# Recognition of IscX by an antibody Fv

The target is the Fe-S assembly protein IscX: MSLFWDDTYEIAAALIQSHPEQDPLEVPFTTLHKWITELAEFDDDPNSASEAKLEAIQMAWYEEATG

The starting binder is an antibody Fv: VH: EVQLVESGGGLVQPGGSLRLSCAASGFTISSAEMNWVRQAPGKGLEWVGEISLESVRGTTHYAESVKGRFTISRDDSKNSLYLQMNSLKTEDTAVYYCARAHFDYYGDGSYHYLMDPWGQGTTVTVSS VL: DIVMTQTPLSLSVTPGQPASISCKSSQSLLFIDDFSLLNWVLQKPGQSPQRLIYEASNRDSGVPDRFSGSGSGTDFTLKISRVEAEDVGVYYCMQLLGYPTFGQGTKLEIK

Modelled complex:
Amino acid sequence: MSLFWDDTYEIAAALIQSHPEQDPLEVPFTTLHKWITELAEFDDDPNSASEAKLEAIQMAWYEEATG
Amino acid sequence: EVQLVESGGGLVQPGGSLRLSCAASGFTISSAEMNWVRQAPGKGLEWVGEISLESVRGTTHYAESVKGRFTISRDDSKNSLYLQMNSLKTEDTAVYYCARAHFDYYGDGSYHYLMDPWGQGTTVTVSS
Amino acid sequence: DIVMTQTPLSLSVTPGQPASISCKSSQSLLFIDDFSLLNWVLQKPGQSPQRLIYEASNRDSGVPDRFSGSGSGTDFTLKISRVEAEDVGVYYCMQLLGYPTFGQGTKLEIK
Repeated sequence: MSLFWDDTYEIAAALIQSHPEQDPLEVPFTTLHKWITELAEFDDDPNSASEAKLEAIQMAWYEEATG
Repeated sequence: EVQLVESGGGLVQPGGSLRLSCAASGFTISSAEMNWVRQAPGKGLEWVGEISLESVRGTTHYAESVKGRFTISRDDSKNSLYLQMNSLKTEDTAVYYCARAHFDYYGDGSYHYLMDPWGQGTTVTVSS
Repeated sequence: DIVMTQTPLSLSVTPGQPASISCKSSQSLLFIDDFSLLNWVLQKPGQSPQRLIYEASNRDSGVPDRFSGSGSGTDFTLKISRVEAEDVGVYYCMQLLGYPTFGQGTKLEIK
């Protein structure tokens, strides 16, 4: 299934799978951006990120990883 | 003009506390990642920590050397960044700079991740 | 942390002669679209740091064309084709892919 920038929860789930021991809050936005665009199912414009989208994904990743 | 101005530096004894301020003009501080960087006398630049955008609850991150002792905060109504430094050590003696990190978009769809501006710095001396 | 290693740590250059500074990172700085998040920053005596080069090779506004940056991934170079007296200061490479880290600095002096 293709992933787009607005697929916040689905991207967070993919990051848990690809970085299972990573503390999400220790990841700077540039690294987070790069890792999202490197996901196998990522199929959006890599340049259409915004700081707001990255923040939402990071918090979703944190909540899923710690929940 | 986009500008950052630090203040609040001074002389303090080991174990003491000091609060630095960084006033921003020309941009909204809550819409950018704000950083503190320091430089000990005769030494290189060292990142101290950052505070993220308000929409991520202003999450903070710190270099290991200051974790637990320093706290970054901001006051969006005053467009100002703060560094609260507690349990100061002589190795904390440095000039402290604030700096903005941000994405800057261009009309052709390209964008850049940049660190600018830097403030002029404020000097902290921790000495007996 | 991404470790940045600069060489040399000091340069003494006759005016008009070239200078070259190397910076290596402990991991790739490649971002999206194959550019690297590597900056060169100059700190002149008594001043705050100022950006010279972003994305490894792009000169900041107002930076003379005698400054050029090159490299990608982990190996980067700053060149000054003809050193002038105003170029004195300490040059740092800085990465922005992770939380910012800096090379040790290269002090440029005039002979």

The site combines helices and loops of IscX. One stretch runs from a loop at Leu25–Pro28 into a helix bearing Phe29, Thr30, Thr31, His33 and Lys34. Another runs from a loop at Pro46–Ala49 into a helix bearing Glu51, Glu55, Gln58 and Met59. Target residues carry no prefix, while binder residues are marked H: (heavy) or L: (light) and numbered sequentially along each chain.

All structures and effects on binding are computed, with nothing measured. Each step mutates the working design, the best so far, beginning with a starting Fv that cannot be placed confidently on the target.

## 1. L:p.Leu97Ala

With L:p.Leu97Ala in CDR-L3, predicted binding is unchanged. The mutation trims a branched hydrophobic side chain to a methyl group. Neither version has a reliable pose from which to read contacts, and the starting Fv remains the working design.

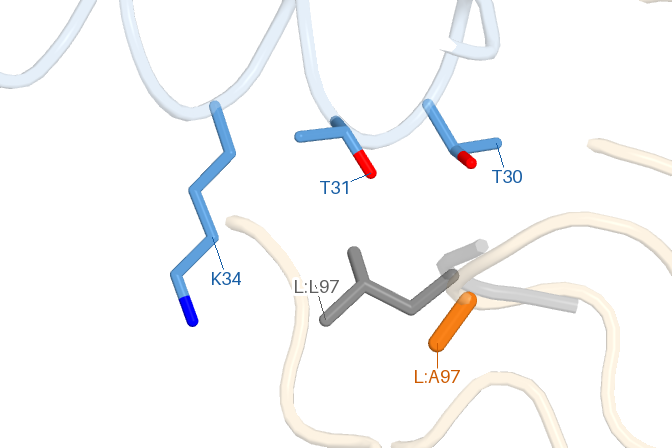
L:p.Leu97Ala is shown with the old side chain in gray, the new one in orange, and target Thr30, Thr31 and Lys34 in blue. Throughout, dashed lines are the polar contacts of just the one model drawn; the text goes by what most predictions agree on, which may be fewer bonds.

## 2. H:p.Tyr113Phe/L:p.Ile32Leu

The pair H:p.Tyr113Phe/L:p.Ile32Leu scores below the working design and is dropped. Both changes are conservative, removing a hydroxyl in CDR-H3 and moving a side-chain branch in CDR-L1. The poses are uncertain, and the loss cannot be assigned to either mutation.

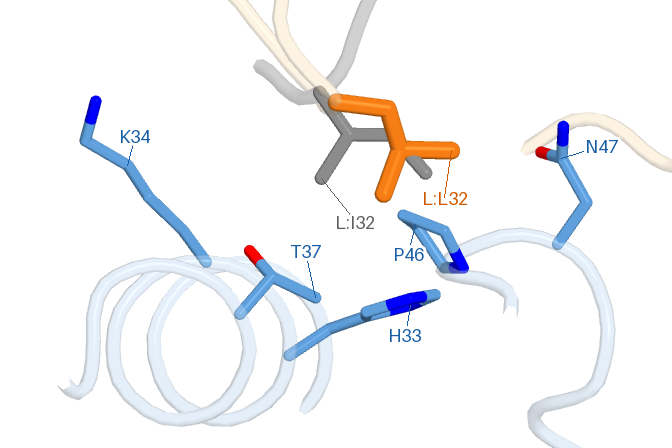
L:p.Ile32Leu is shown with target His33, Lys34, Thr37, Pro46 and Asn47.

## 3. H:p.Leu53Asp/L:p.Tyr99Asp

Together, H:p.Leu53Asp/L:p.Tyr99Asp are predicted to impair binding. Short carboxylates replace larger, uncharged side chains in CDR-H2 and CDR-L3. Added negative charge may suit a glutamate-bearing site poorly, but no dependable pose supports that inference. Neither mutation is kept.

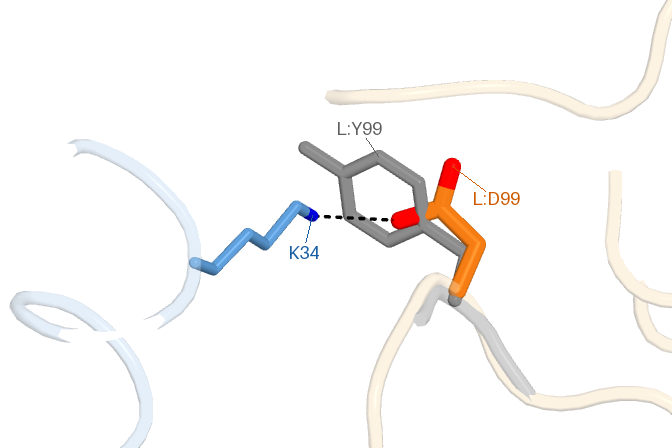
L:p.Tyr99Asp appears with target Lys34, the old binder laid onto the new pose.

## 4. L:p.Tyr99Leu

The CDR-L3 mutation L:p.Tyr99Leu is predicted to be harmless, though it brings no gain and is not retained. An aliphatic side chain seems to serve about as well as the phenol in this background, where the binding mode remains unresolved.

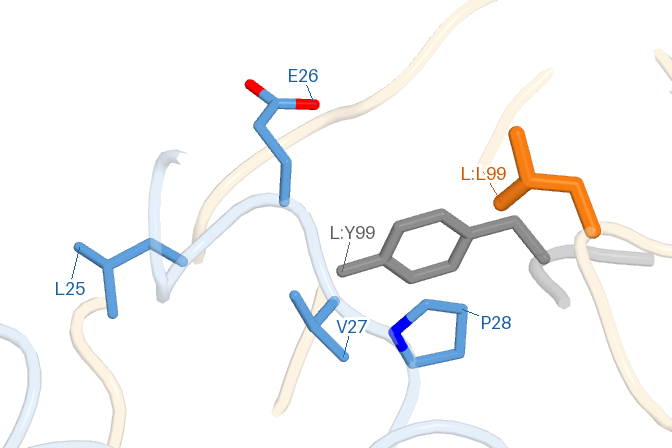
L:p.Tyr99Leu is shown with target Leu25, Glu26, Val27 and Pro28.

## 5. H:p.Tyr105Ile

In CDR-H3, H:p.Tyr105Ile leaves predicted binding about the same. Isoleucine keeps hydrophobic character while giving up the ring and hydroxyl. There are still no trustworthy contacts to interpret, and tyrosine stays.

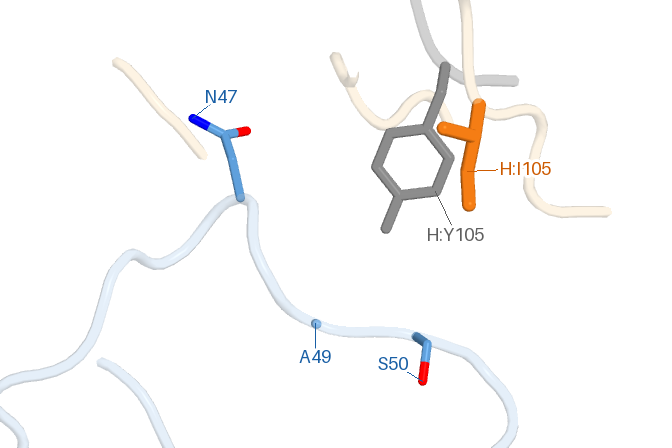
H:p.Tyr105Ile is shown with target Asn47, Ala49 and Ser50.

## 6. H:p.Gly109Gln

Predicted binding is improved by H:p.Gly109Gln in CDR-H3, and this variant becomes the working design. The complex now has a confident pose, yet the glutamine makes no lasting contact with IscX, so its contacts do not explain the gain. Replacing a flexible glycine may restrict the loop to shapes that fit the target.

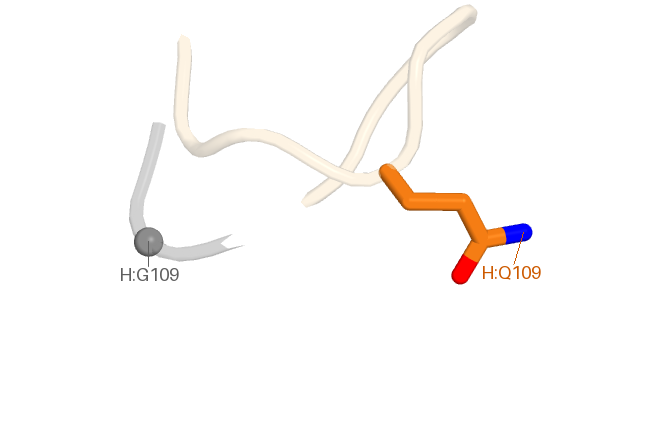
H:p.Gly109Gln is shown with the old binder laid onto the new pose and no target residue near enough to draw.

## 7. L:p.Ile32Arg

The CDR-L1 mutation L:p.Ile32Arg is predicted to destabilize the complex. In the working design, isoleucine lies against target His33, Thr37, Pro46 and Asn47, spanning a helix and a loop. With arginine the pose becomes uncertain. A long, charged side chain probably fits this patch less well than a compact hydrophobic one, and isoleucine is retained.

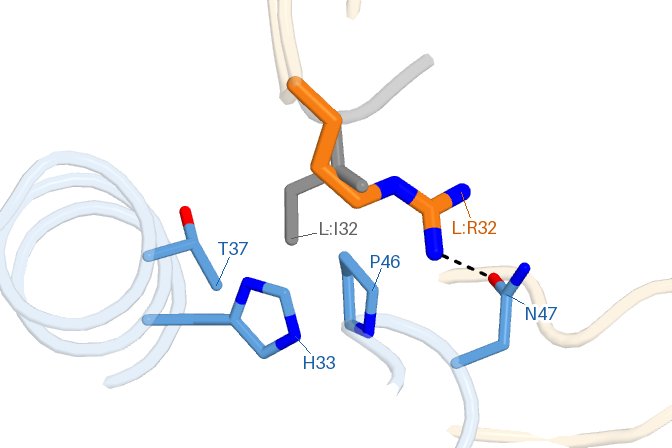
L:p.Ile32Arg is shown with target His33, Thr37, Pro46 and Asn47.

## 8. H:p.Ser31His/L:p.Ile32Tyr

The variant H:p.Ser31His/L:p.Ile32Tyr scores far below the working design and is discarded. Beforehand, H:Ser31 in CDR-H1 only grazes target Glu51, while L:Ile32 occupies the patch around His33 and Pro46. With rings at both positions, no reliable pose remains. Crowding at L:32 would fit the other losses involving that position, but the histidine could also be responsible.

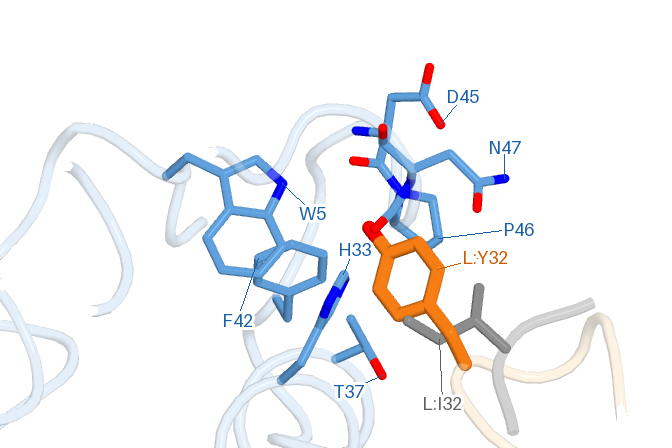
L:p.Ile32Tyr is laid onto the earlier design's pose, among target residues including Trp5, His33, Phe42 and Pro46.

## 9. L:p.Leu96Tyr

Predicted binding is sharply reduced by L:p.Leu96Tyr in CDR-L3. The leucine hydrogen-bonds to target Thr30 through its backbone, whereas the tyrosine variant cannot be placed with confidence. Tyrosine has the same backbone groups, so the effect is probably indirect: its ring may distort the loop that presents them. Leucine stays.

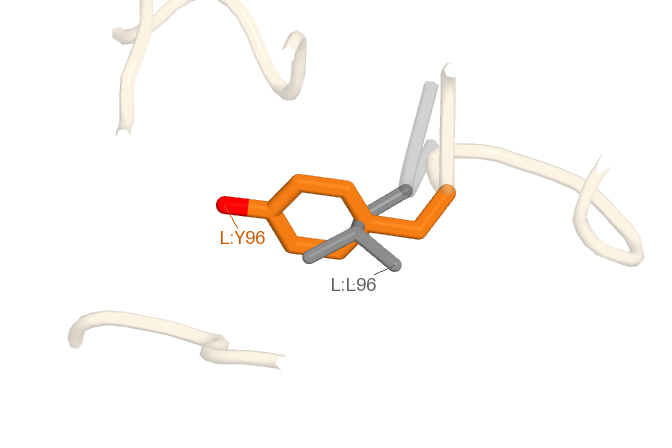
L:p.Leu96Tyr is laid onto the earlier design's pose, with no target residue close enough to draw.

## 10. H:p.Tyr111Leu/L:p.Tyr99Trp

The pair H:p.Tyr111Leu/L:p.Tyr99Trp scores far above the working design, and both mutations are carried forward. In CDR-H3, H:Tyr111 has no persistent target contact, whereas leucine rests against Asn47 and Ala49 and hydrogen-bonds to Asn47 through its own backbone. In CDR-L3, tryptophan gives up the tyrosine's hydrogen bond to the Glu26 backbone but still covers Glu26 and Pro28.

Elsewhere, H:Phe103 gains contact with Phe29 and Thr30, and its backbone bonds to Glu51. L:Phe31 parts from Lys34, and L:Ile32 from Thr37. The smaller leucine may let CDR-H3 settle closer while the broad indole suits the proline surface, although this step alone cannot divide the credit.

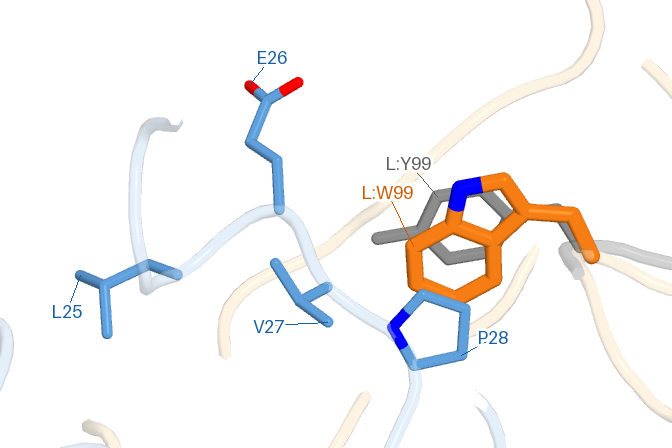
L:p.Tyr99Trp is shown with target Leu25, Glu26, Val27 and Pro28.

## 11. H:p.Leu53Arg

With H:p.Leu53Arg in CDR-H2, predicted binding is essentially unchanged. Leucine touches target Phe29 and Glu51; arginine leaves Phe29 and forms salt bridges with Glu51 and Glu55. H:His61 gains contact with Glu26, but the backbone bond from H:Phe103 to Glu51 disappears. The new charge pairs may merely offset these losses and the cost of shedding water. The mutation is not kept.

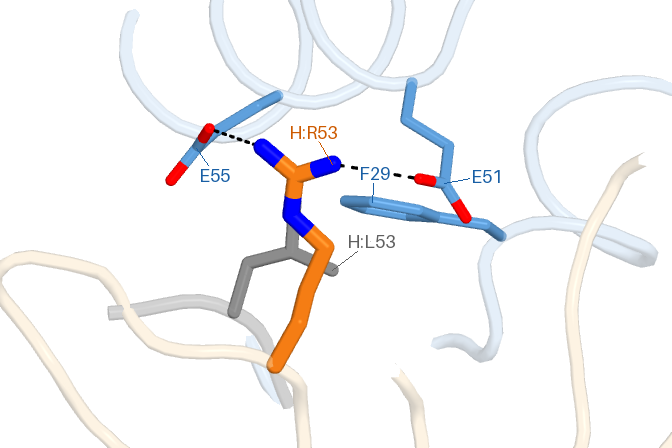
H:p.Leu53Arg is shown with target Phe29, Glu51 and Glu55.

## 12. H:p.Val56Phe

The CDR-H2 variant H:p.Val56Phe scores level with the working design. Valine lies against target Glu55, whereas phenylalanine meets Met59 instead, and H:His61 picks up Glu26. The larger side chain appears to exchange one contact for another of similar worth, and valine remains.

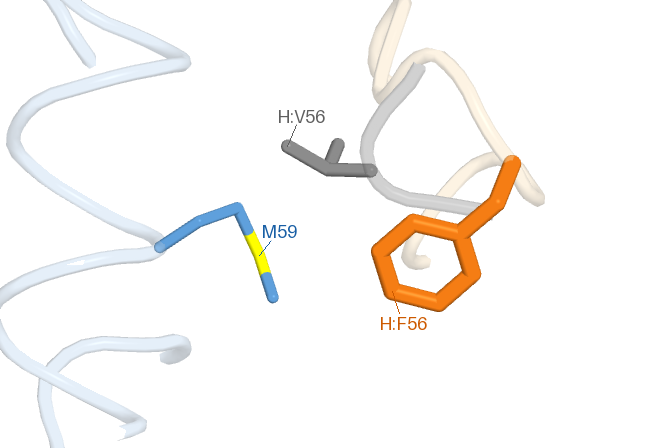
H:p.Val56Phe appears with target Met59, the old binder laid onto the new pose.

## 13. H:p.His112Arg

In CDR-H3, H:p.His112Arg is predicted to be neither helpful nor harmful. Neither residue engages IscX steadily, and H:Phe103 loses its contact with Thr30 at no evident cost. A positive charge without a partner seems to offer little, even at an acidic site. Histidine is retained.

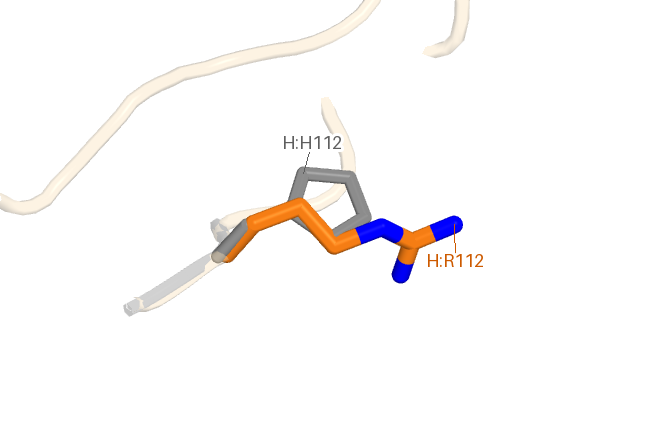
H:p.His112Arg is shown with no target residue within drawing distance.

## 14. H:p.Leu111Tyr

The reversion H:p.Leu111Tyr is predicted to impair binding. Tyrosine still touches target Asn47 but lacks the leucine's backbone hydrogen bond and its Ala49 contact. H:Phe103 withdraws from Phe29 and Thr30, and H:Tyr105 loses its bond to the Asn47 backbone. Restored light-chain contacts with Lys34 and Thr37 do not compensate.

Because L:Trp99 is present in both versions, this comparison isolates a predicted benefit of the leucine, probably from seating CDR-H3 as a whole. Leucine stays.

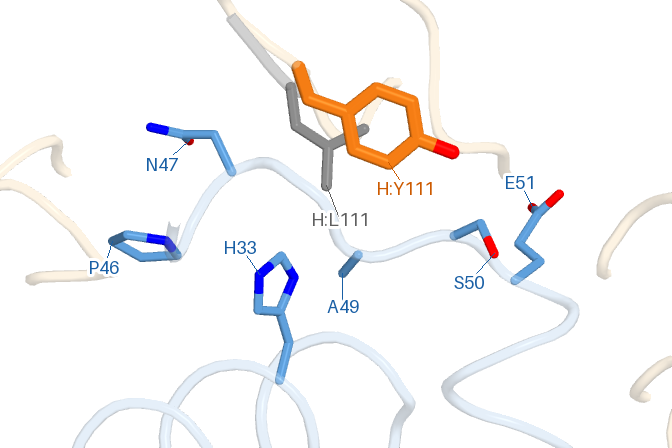
H:p.Leu111Tyr is shown with target His33, Pro46, Asn47, Ala49, Ser50 and Glu51.

## 15. H:p.Tyr105Asn

Predicted binding holds steady with H:p.Tyr105Asn in CDR-H3. The tyrosine hydrogen-bonds to the backbone of target Asn47, a residue the shorter asparagine only brushes. L:Ile32 also loses contact with Asn47, and L:Leu97 with Lys34. The tyrosine's bond may contribute little because water can replace it. The working design is left as it is.

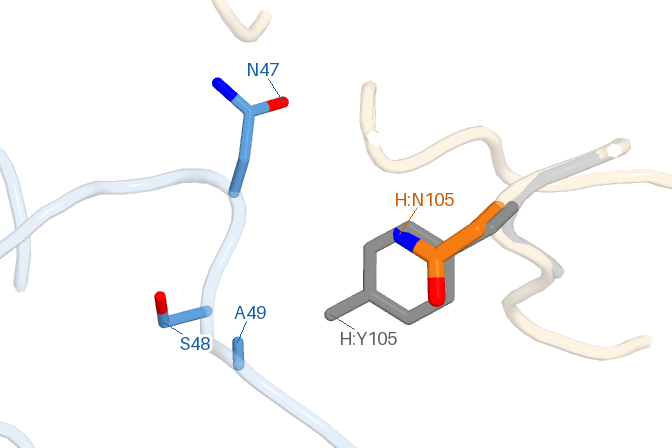
H:p.Tyr105Asn is shown with target Asn47, Ser48 and Ala49.

## 16. H:p.Ser52Arg

The CDR-H2 mutation H:p.Ser52Arg is predicted to stabilize the complex greatly, and it joins the working design. Serine makes no steady contact with IscX. Arginine lies along Phe29 and hydrogen-bonds to the Val27 backbone and to Gln58. Its value appears to lie in reach and hydrogen-bond donation, since it forms no salt bridge.

Nearby, H:Val56 gains contact with Phe29 and Glu51, and H:Arg57 with Glu55. These gains apparently outweigh losses in CDR-H3, where H:Phe103 gives up Leu54 and its bond to Glu51, and H:Leu111 leaves Ala49.

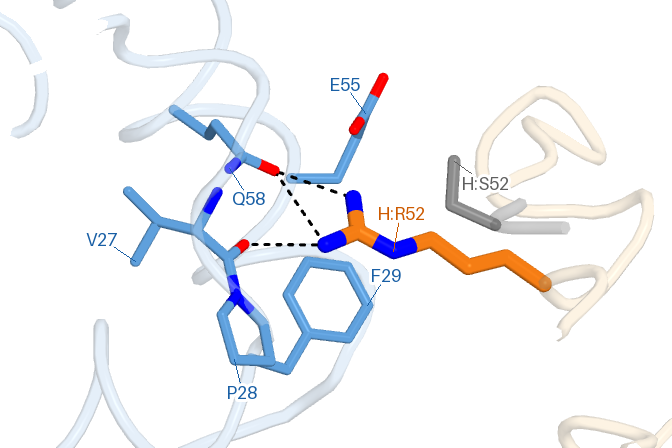
H:p.Ser52Arg is shown with target Val27, Pro28, Phe29, Glu55 and Gln58.

## 17. H:p.Arg52His

At the same position, H:p.Arg52His is predicted to be harmful. Histidine only skims target Leu25, Val27, Pro28 and Gln58, without the arginine's hydrogen bonds or Phe29 contact. H:Val56 loses Glu51, and H:Arg57 trades its Glu55 salt bridge for contact with Tyr62, although H:Ser55 now bonds to Glu55. The imidazole seems too short to link the target's loop and helix, and arginine is kept.

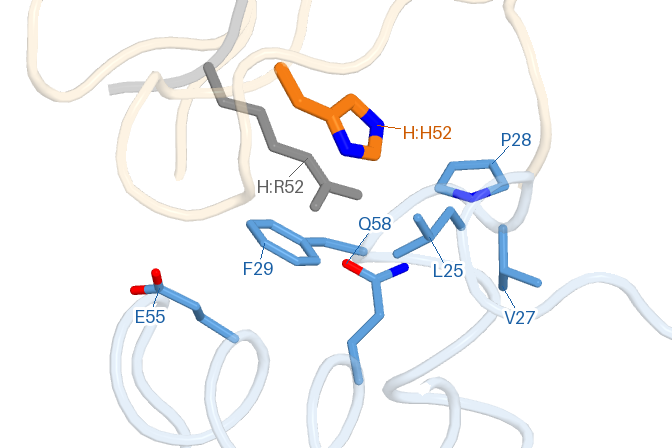
H:p.Arg52His is shown with target Leu25, Val27, Pro28, Phe29, Glu55 and Gln58.

## 18. L:p.Trp99Glu

Predicted binding is greatly reduced by L:p.Trp99Glu in CDR-L3. Tryptophan covers target Glu26, Val27 and Pro28, whereas glutamate finds no lasting partner. CDR-H2 contacts also rearrange, breaking the salt bridge between H:Arg57 and Glu55. Lost nonpolar surface and repulsion from Glu26 are plausible causes, consistent with the aspartate-containing pair in step 3. Tryptophan stays.

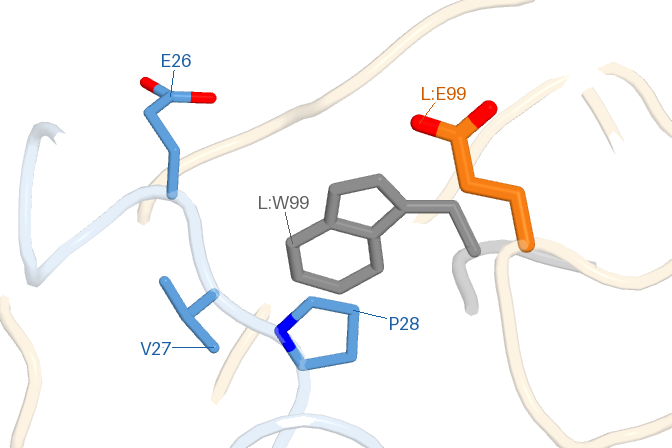
L:p.Trp99Glu is shown with target Glu26, Val27 and Pro28.

## What IscX wants from a binder

The best design overall is that of step 16, which carries H:p.Ser52Arg/H:p.Gly109Gln/H:p.Tyr111Leu/L:p.Tyr99Trp. Its predicted binding is far better than that of the start, and its interface is modelled with confidence.

Its sequence is: VH: EVQLVESGGGLVQPGGSLRLSCAASGFTISSAEMNWVRQAPGKGLEWVGEIRLESVRGTTHYAESVKGRFTISRDDSKNSLYLQMNSLKTEDTAVYYCARAHFDYYGDQSLHYLMDPWGQGTTVTVSS VL: DIVMTQTPLSLSVTPGQPASISCKSSQSLLFIDDFSLLNWVLQKPGQSPQRLIYEASNRDSGVPDRFSGSGSGTDFTLKISRVEAEDVGVYYCMQLLGWPTFGQGTKLEIK

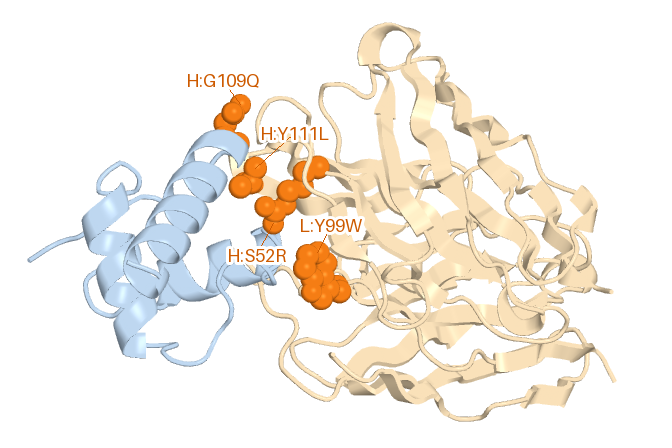
The whole final complex shows the target in pale blue, the binder in pale orange, and side chains that differ from the start as orange spheres.

In the heavy chain, the predictions favor a long hydrogen-bond donor at H:52, where arginine links target Val27, Phe29 and Gln58. Beside it, H:Val56 meets Phe29 and H:Arg57 pairs with Glu55. In CDR-H3 they prefer leucine to tyrosine at H:111, against Asn47, and glutamine to glycine at H:109, despite its lack of steady contact. The aromatic H:Phe103 and H:Tyr113 lie against Thr30, though neither is tested alone.

In the light chain, they favor a broad, uncharged side chain at L:99, with tryptophan over Glu26–Pro28 in the best design, and compact, hydrophobic isoleucine at L:32 against His33 and Pro46. Leucine is preferred to tyrosine at L:96, within a set of light-chain backbone hydrogen bonds to Thr30, Thr31 and Lys34.

The predictions argue against an acid at L:99, charge or probably extra bulk at L:32, and short side chains at H:52. The single mutations tried at H:53, H:56, H:105, H:112 and L:97 make little difference, even when they add salt bridges. Overall, the computed interface rewards close nonpolar fit and well-placed hydrogen bonds, many involving backbone, more than added positive charge alone.